Refining a minibinder against a LysR-type helix-turn-helix protein

The target is a protein with a LysR-type helix-turn-helix domain, from an unclassified member of Candidatus Hydrogenedentes. All structures and binding effects described here come from computer prediction, not from laboratory measurement.

Target sequence: MHLKVSVRIIDSKGRRVFGDGIAELLMLVEETGTIASAARSMNMAYSKAWKIIRNFERALGKKALHCEKGGRKKGSAILTPDAKRLLKTFISTRKNCISFVKKSEKSLLAYFKR

Starting design: DDDDYEDENYGTLYLPDGEPVAIEFTSPTTAIVRFDDGSEKTITFPPEVIEKLRKAAKGEAKITPNSPYLTEEEARAFLEALDQ

In silico complex, binder last:
Amino acid sequence: MHLKVSVRIIDSKGRRVFGDGIAELLMLVEETGTIASAARSMNMAYSKAWKIIRNFERALGKKALHCEKGGRKKGSAILTPDAKRLLKTFISTRKNCISFVKKSEKSLLAYFKR
Amino acid sequence: DDDDYEDENYGTLYLPDGEPVAIEFTSPTTAIVRFDDGSEKTITFPPEVIEKLRKAAKGEAKITPNSPYLTEEEARAFLEALDQ
Repeated sequence: MHLKVSVRIIDSKGRRVFGDGIAELLMLVEETGTIASAARSMNMAYSKAWKIIRNFERALGKKALHCEKGGRKKGSAILTPDAKRLLKTFISTRKNCISFVKKSEKSLLAYFKR
Repeated sequence: DDDDYEDENYGTLYLPDGEPVAIEFTSPTTAIVRFDDGSEKTITFPPEVIEKLRKAAKGEAKITPNSPYLTEEEARAFLEALDQ
């Protein structure tokens, strides 16, 4: 038994525009160079992956992906500098939240000892 | 659930070589096709062709000249538009 911390960025209408799911998706896109491979790794429909990315881009007001290419067919999807900065800041923020919660985890979980 | 919903304005199609593309329908005559490398292209077609593409994308269809969703001429025009 353990505590789980989830950090989400929510717009004024209550919609999630960033969180663990989109963060993992973006990291996988950067590692694999394609949205299809990233979506497949997350067991996510391809169109859903793109919709998540587009929703994030609308909230950010900037593109999240860039096609790095010298050739035609097999270009690579890479994160824009803006998306990389946000992702890095989000990961750092989540790490700090986790560290804070860890201070109370033992006391809180003691109620569920069996 | 509305925030993670299946939006009928978004769908997946497959090209003849098996490459997936996402398609976002932006008006009765326009859509944006997004490729797996992060690039995109806007296409324009008559409303009847756009509607056929919506049905194909809902079924995650592969678009070939023999596709049951489009006539051979419509499918060829779609594929040619993506090569421009």

The 84-residue binder lays its strands against the target's helices. Its Thr12, Pro20 and Ala22 rest on target Tyr46, its Ala22 and Arg34 on target Trp50, and its Tyr10 on target Lys51. Binder Arg34 also lies against the like-charged target Arg54. In a binder loop, Asp36 hydrogen-bonds to the backbone of target Ile35 and Ala36 and to target Tyr46, while Asp37 pairs backbones with target Ala77. Binder Ser39 touches target Cys67. Every mutation below is made in the binder, starting from the best design so far.

Round 1. Pro20Asn replaces a proline in the second strand that rests on target Tyr46. The variant is predicted to show reduced binding and is set aside. The model cannot place it confidently on the target. Proline's ring stacks well on aromatic side chains and stiffens the backbone, and asparagine probably offers neither benefit.

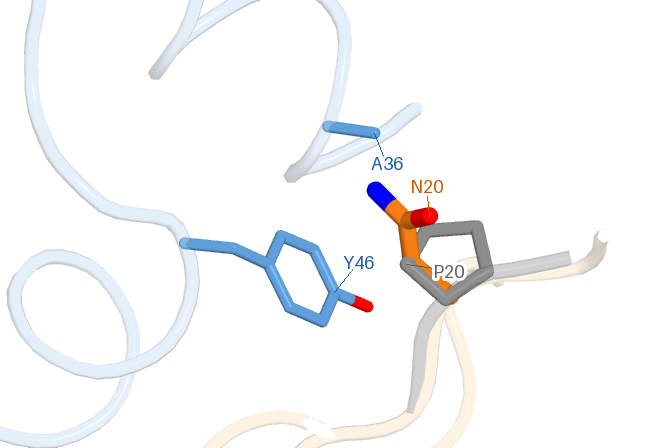
Pro20Asn beside target Ala36 and Tyr46, with the old side chain in gray, the new one in orange and target residues in blue. The close-ups each come from a single predicted structure, whose polar contacts are dashed; the description keeps to bonds found in a majority of the models.

Round 2. Val21Trp, Ala22Met and Asp37Tyr come together. Val21 grazes target Tyr46, Ala22 sits against target Tyr46 and Trp50, and Asp37 lies on target Cys67, Gly75 and Ser76. Probably, these mutations leave the binder holding the target less tightly in the model, and they are dropped. No reliable binding arrangement emerges. Each adds bulk, so crowding is plausible, but none can be singled out.

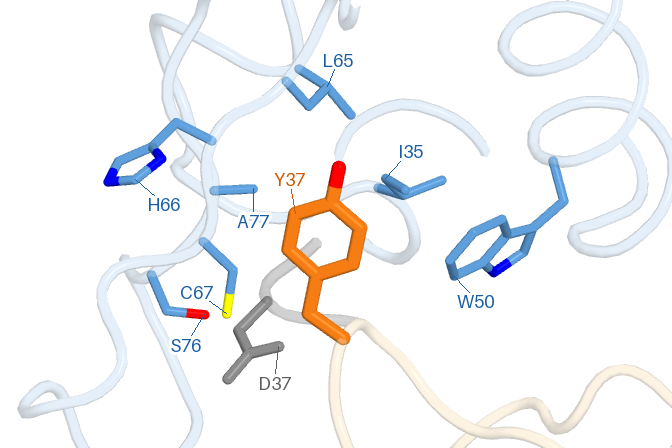
Asp37Tyr with target residues including Cys67, Ser76 and Ala77.

Round 3. Asp4Glu lengthens an acidic residue in the N-terminal loop that only brushes target Lys51. The variant is predicted to be neither stronger nor weaker than the best design so far, so Asp4 stays. Glu4 finds no lasting partner, which suggests that this position contributes little.

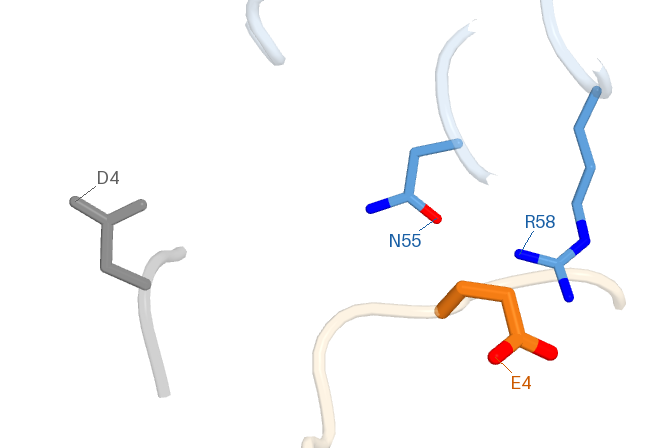
Asp4Glu near target Asn55 and Arg58, with the old binder overlaid on the new pose.

Round 4. Asp37Asn removes the charge from the loop residue that lies on target Cys67, Gly75 and Ser76 and pairs backbones with target Ala77. Predicted binding rises, and the mutation is kept. Asn37 retains the Cys67 and Ala77 contacts and hydrogen-bonds to the backbone of target Gly71, Arg72 and Lys74. Asparagine's amide can donate hydrogen bonds to backbone carbonyls, which charged aspartate cannot, and this likely secures the target's glycine-rich loop. Target Arg72 now forms salt bridges with binder Glu19 and Asp83 and lies against binder Phe35, although binder Asp36 loses its hydrogen bond to target Tyr46.

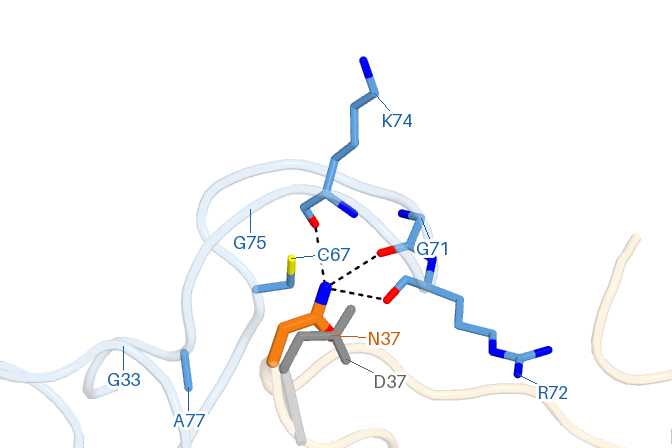
Asp37Asn with target residues including Cys67, Gly71, Arg72, Lys74 and Ala77.

Round 5. Ser39Tyr puts an aromatic ring in the fourth strand, where serine touches target Cys67. The predicted effect on binding is negligible, and Ser39 remains. Tyr39 reaches beyond Cys67 to target Gly71 and Arg72. There is apparently room for the ring, but the wider contact brings no clear benefit here.

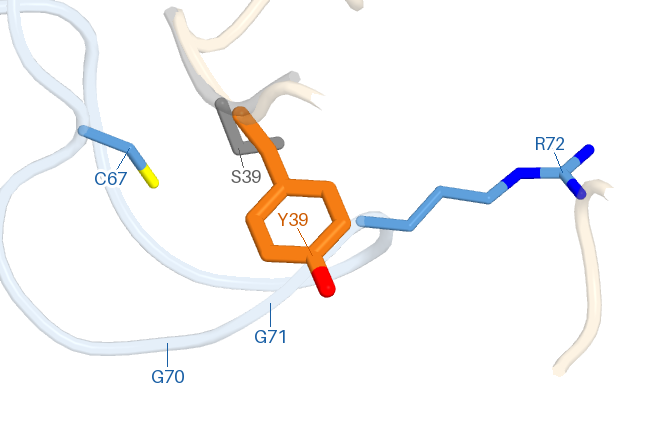
Ser39Tyr beside target Cys67, Gly70, Gly71 and Arg72.

Round 6. Pro20Thr, Ser39Glu and Asp83Leu are combined. Pro20 rests on target Tyr46 and hydrogen-bonds to it through the backbone, Ser39 touches target Cys67, and Asp83, in the second helix, pairs with target Arg72. We'd expect much weaker binding, and the set is discarded. The variant has no dependable position on the target. Losing the proline was already costly in round 1, and leucine cannot form a salt bridge, but each mutation's share is unknown.

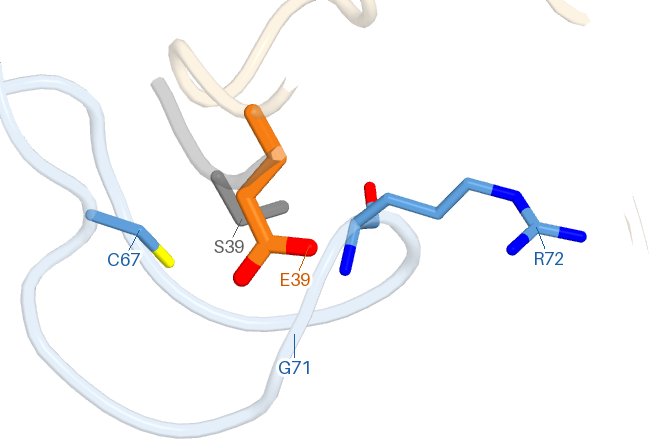
Ser39Glu beside target Cys67, Gly71 and Arg72.

Round 7. Asp2Glu alters an N-terminal residue with no steady hold on the target. The variant is predicted to show essentially unchanged binding and is not adopted. Glu2 has no consistent partner either, as might be expected when the charge is preserved at a loose chain end.

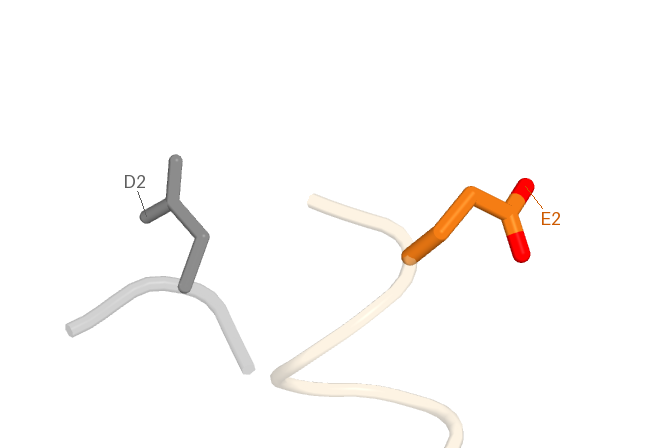
Asp2Glu, with the old binder overlaid on the new pose and no target residue near enough to draw.

Round 8. Leu15Glu places an acid in the first strand, where leucine lightly touches target Arg72. In the model, this probably leaves the binder attached far less tightly, so Leu15 stays. A glutamate near an arginine looks attractive, yet no convincing complex forms. So slight a contact does not explain the loss; perhaps leucine supports the binder's own fold.

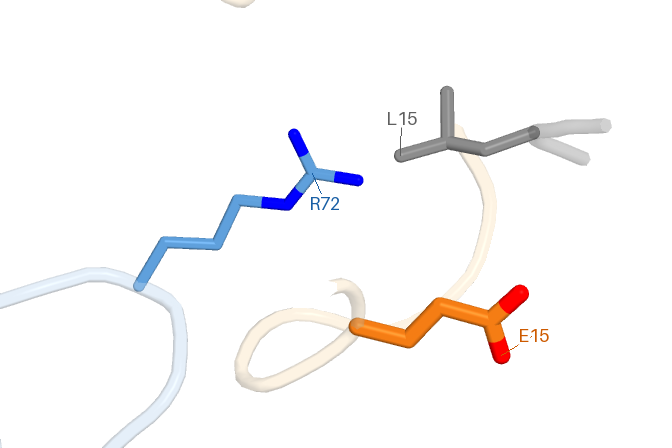
Leu15Glu near target Arg72, with the variant overlaid on the earlier design's pose.

Round 9. Asp2Glu and Asp3Glu, at positions without stable target contacts, join Ser39Tyr next to target Cys67. The variant is computed to bind about as well as the best design so far and is not kept. Tyr39 again covers target Cys67, Gly71 and Arg72, and binder Asn37 picks up target Ser76. The glutamates remain unengaged, in line with rounds 3 and 7.

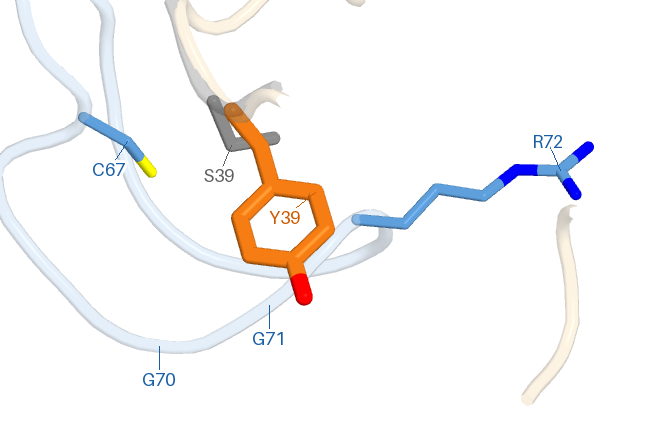
Ser39Tyr with target Cys67, Gly70, Gly71 and Arg72.

Round 10. Asp2Glu and Asp3Glu, in the unattached N-terminal loop, now accompany Tyr10Ala. At this stage Tyr10, in the first strand, lies against target Trp50 and Arg54. Modelled binding rises, and all three mutations are carried forward. Ala10 touches only Arg54, and the glutamates still have no steady partners. A smaller side chain may let the strand settle more comfortably against the target helix. That makes Tyr10Ala the likeliest contributor, though it is never tested alone.

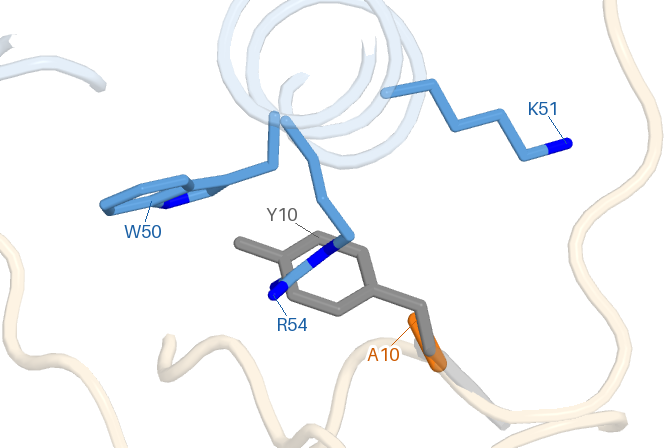
Tyr10Ala facing target Trp50, Lys51 and Arg54.

Round 11. Ser39Tyr is tried in this new background, where serine touches target Cys67 and Gly71. The predicted effect is favorable, and Tyr39 is kept. The ring lies on target Cys67, Gly71 and Arg72, while binder Glu24 comes near the like-charged target Glu57. A flat ring suits exposed glycine backbone and an arginine side chain, but these same contacts gave no gain in rounds 5 and 9. The mutations from round 10 may have subtly changed the fit, so a neutral mutation can be worth revisiting.

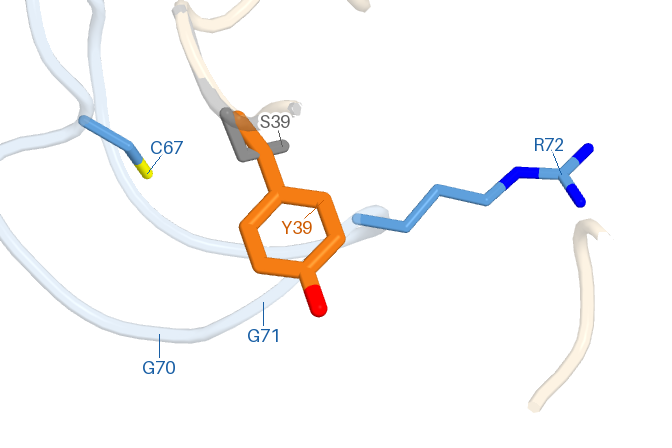
Ser39Tyr alongside target Cys67, Gly70, Gly71 and Arg72.

Round 12. Phe35Leu, Asp36Glu and Leu82Met are made together. Binder Phe35 lies against target Arg72, which Leu82 just reaches, and binder Asp36 touches target Thr34 and bonds to the backbone of target Ile35 and Ala36. We'd expect binding far weaker than that of the best design so far, and none of these is retained. Leu35 and Met82 keep their predecessors' contacts. Glu36 gains a hydrogen bond to target Tyr46 but loses the backbone pairing with target Ile35. Farther away, binder Asp7 parts from target Arg58 and binder Ala10 from target Arg54. The longer acid may displace the binder, though this round cannot separate the mutations.

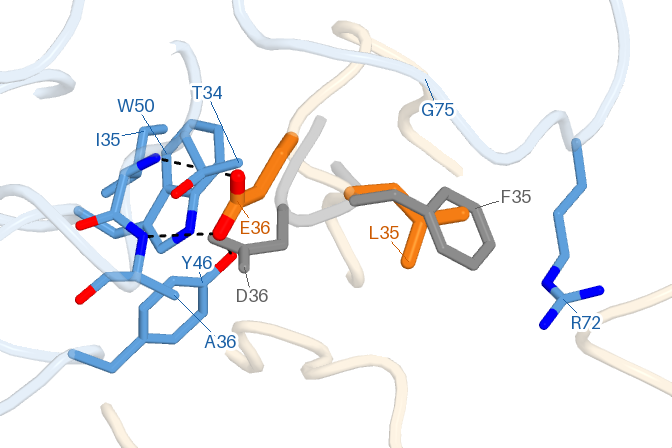
Asp36Glu and Phe35Leu with target residues including Thr34, Ile35, Ala36, Tyr46 and Arg72.

Round 13. Thr12Leu enlarges a first-strand residue that sits on target Tyr46. The variant is predicted to show sharply reduced binding, so Thr12 stays. Its placement on the target becomes uncertain. Threonine is compact and favors strands, and leucine may simply not fit against the tyrosine ring.

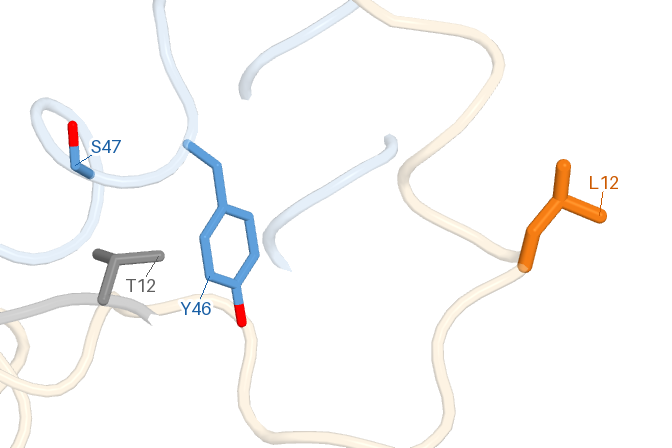
Thr12Leu near target Tyr46 and Ser47, with the variant overlaid on the earlier design's pose.

Round 14. Ala57Gly removes a methyl group from the binder's first helix, at a site with no regular target contact. Probably, this leaves the modelled binder holding about as tightly, and it is not adopted. Gly57 also stays clear of the target. The salt bridge between binder Asp7 and target Arg58 disappears, which suggests that this pair is not essential.

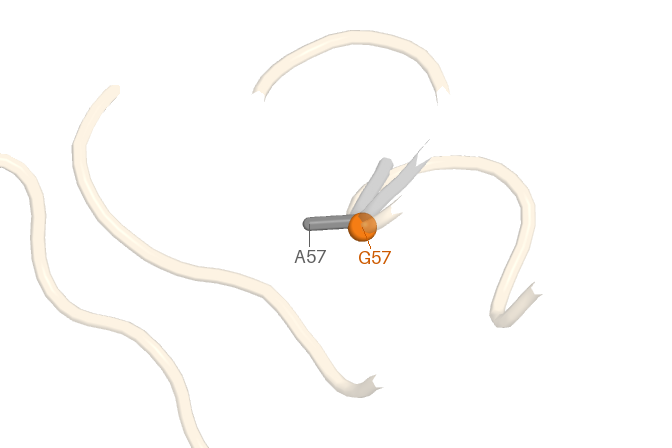
Ala57Gly, with no target residue close enough to draw.

Round 15. Glu19Gln, Val21Asp and Tyr39Lys each change a charge. Glu19 forms salt bridges with target Arg72 and Lys73, Val21 grazes target Tyr46, and Tyr39 covers target Cys67, Gly71 and Arg72. The variant is predicted to be much the weaker binder and is dropped. The model finds no trustworthy way to seat it. Removing an acid and adding a lysine beside a positive loop could both hurt, as could an aspartate in place of a strand-favoring valine.

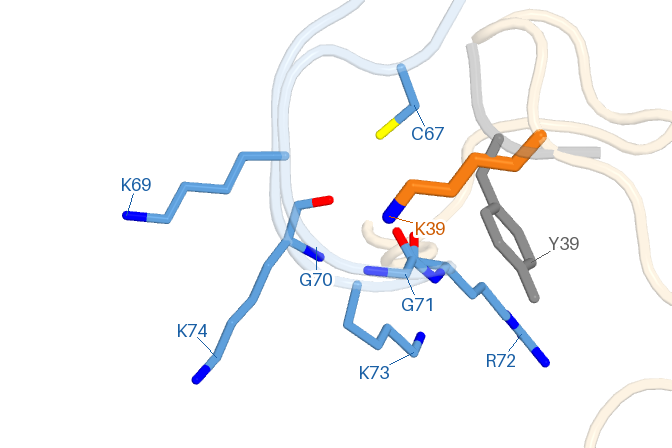
Tyr39Lys beside target Cys67 and the loop from Lys69 to Lys74, with the variant overlaid on the earlier design's pose.

Round 16. Ala10Leu, Gly11Lys and Phe35Leu are combined. Ala10 rests on target Arg54, Gly11 skims it, and binder Phe35 lies against target Arg72. Predicted binding drops, and the set is left behind. Leu10 touches target Lys51 and Arg54, Lys11 finds no steady partner, and Leu35 still meets Arg72. Binder Glu24 gains a salt bridge with target Arg58, while binder Glu60 loses a hydrogen bond to target Ser47. Renewed bulk at position 10 or positive charge near a basic helix could be responsible, as could losing the aromatic ring.

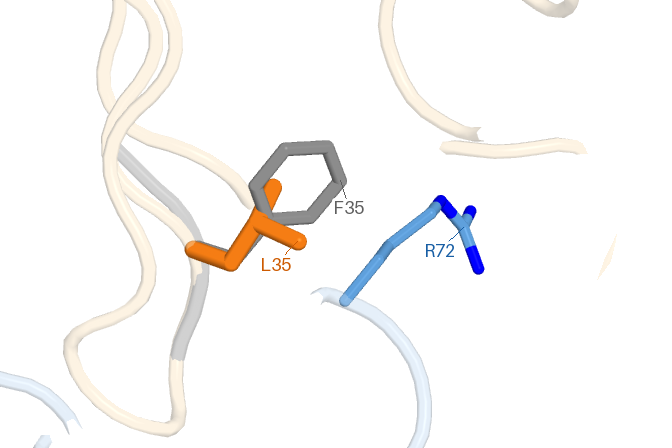
Phe35Leu next to target Arg72.

Round 17. Asp36Glu is tested alone, lengthening the side chain that touches target Thr34 and bonds to the backbone of target Ile35 and Ala36. The predicted effect is strongly unfavorable, and Asp36 stays. Glu36 still bonds to that backbone and reaches target Tyr46, but its own backbone no longer pairs with target Ile35, and the binder shifts. Binder Asp7 trades target Arg58 for Lys51, and binder Ala10 and Glu24 leave target Arg54. Aspartate seems to have just the length needed to cap the start of this target helix. This mutation could by itself account for round 12.

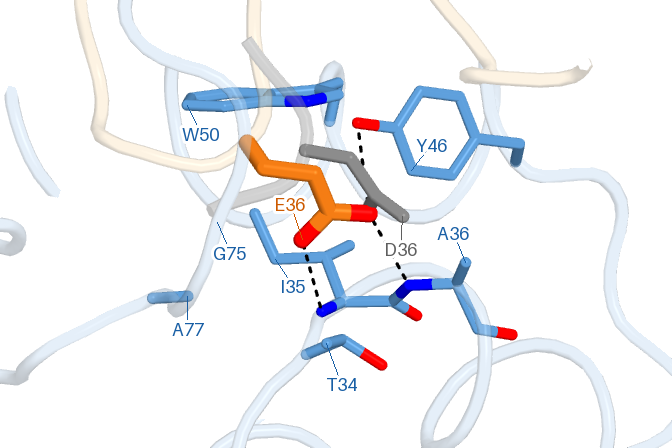
Asp36Glu with target residues including Thr34, Ile35, Ala36 and Tyr46.

Round 18. Glu40Asp shortens a fourth-strand residue that forms a salt bridge with target Lys63. We'd expect stronger binding than for the best design so far, and the mutation is kept. Asp40 preserves the bridge, and binder Arg34 is no longer close to the like-charged Lys63. The shorter acid may hold that lysine in a position that eases the repulsion.

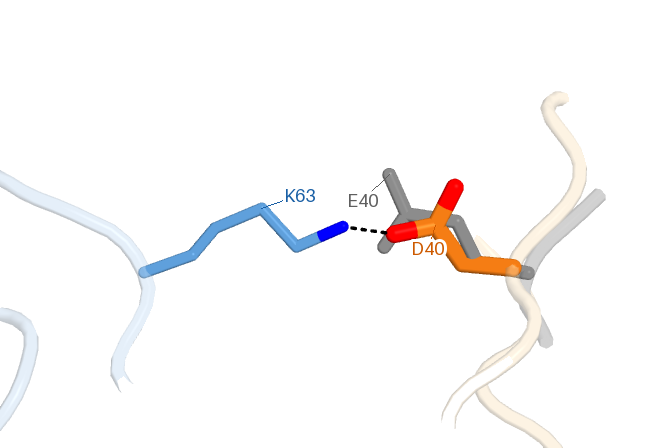
Glu40Asp beside target Lys63.

The overall best design carries Asp2Glu, Asp3Glu, Tyr10Ala, Asp37Asn, Ser39Tyr and Glu40Asp. It is predicted to bind far better than the starting design, with a confidently modelled interface. In this final model, binder Arg34 pairs with target Glu57, and the N-terminus engages too: Asp1 with target Arg8 and Arg16, and Glu2 with target Lys48.

Final design: DEEDYEDENAGTLYLPDGEPVAIEFTSPTTAIVRFDNGYDKTITFPPEVIEKLRKAAKGEAKITPNSPYLTEEEARAFLEALDQ

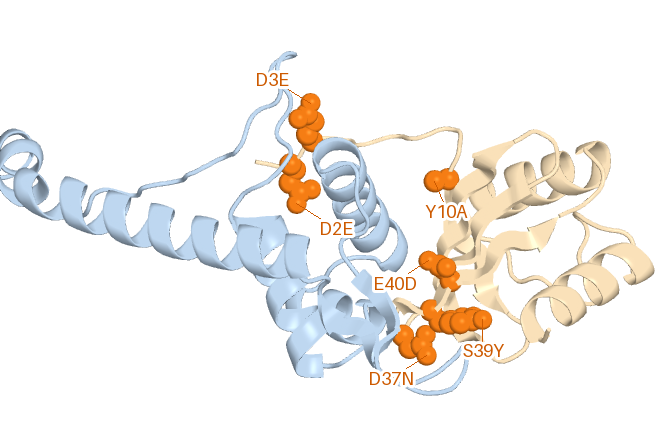
The final complex, with the target in pale blue, the binder in pale orange and side chains that differ from the start as orange spheres.

For this target, the predictions favor a binder anchored to exposed backbone. They call for a short acid at binder position 36 to meet target Ile35 and Ala36, and asparagine at position 37 to hold the target loop from Gly71 to Lys74. Around target Arg72, the preferred design has the rings of binder Phe35 and Tyr39 and the acids Glu19 and Asp83, although the tyrosine helps only after other changes. Aspartate at binder position 40 suits target Lys63. Against target Tyr46, Trp50 and Arg54, the models favor compact binder residues: Thr12, Pro20, Ala22 and probably Ala10.

The predictions argue against lengthening binder Asp36, enlarging Thr12, replacing Pro20 or putting a charge at Leu15. Combinations that remove the acids facing target Arg72 also fare poorly, while exchanging one acid for another near the N-terminus makes little difference on its own.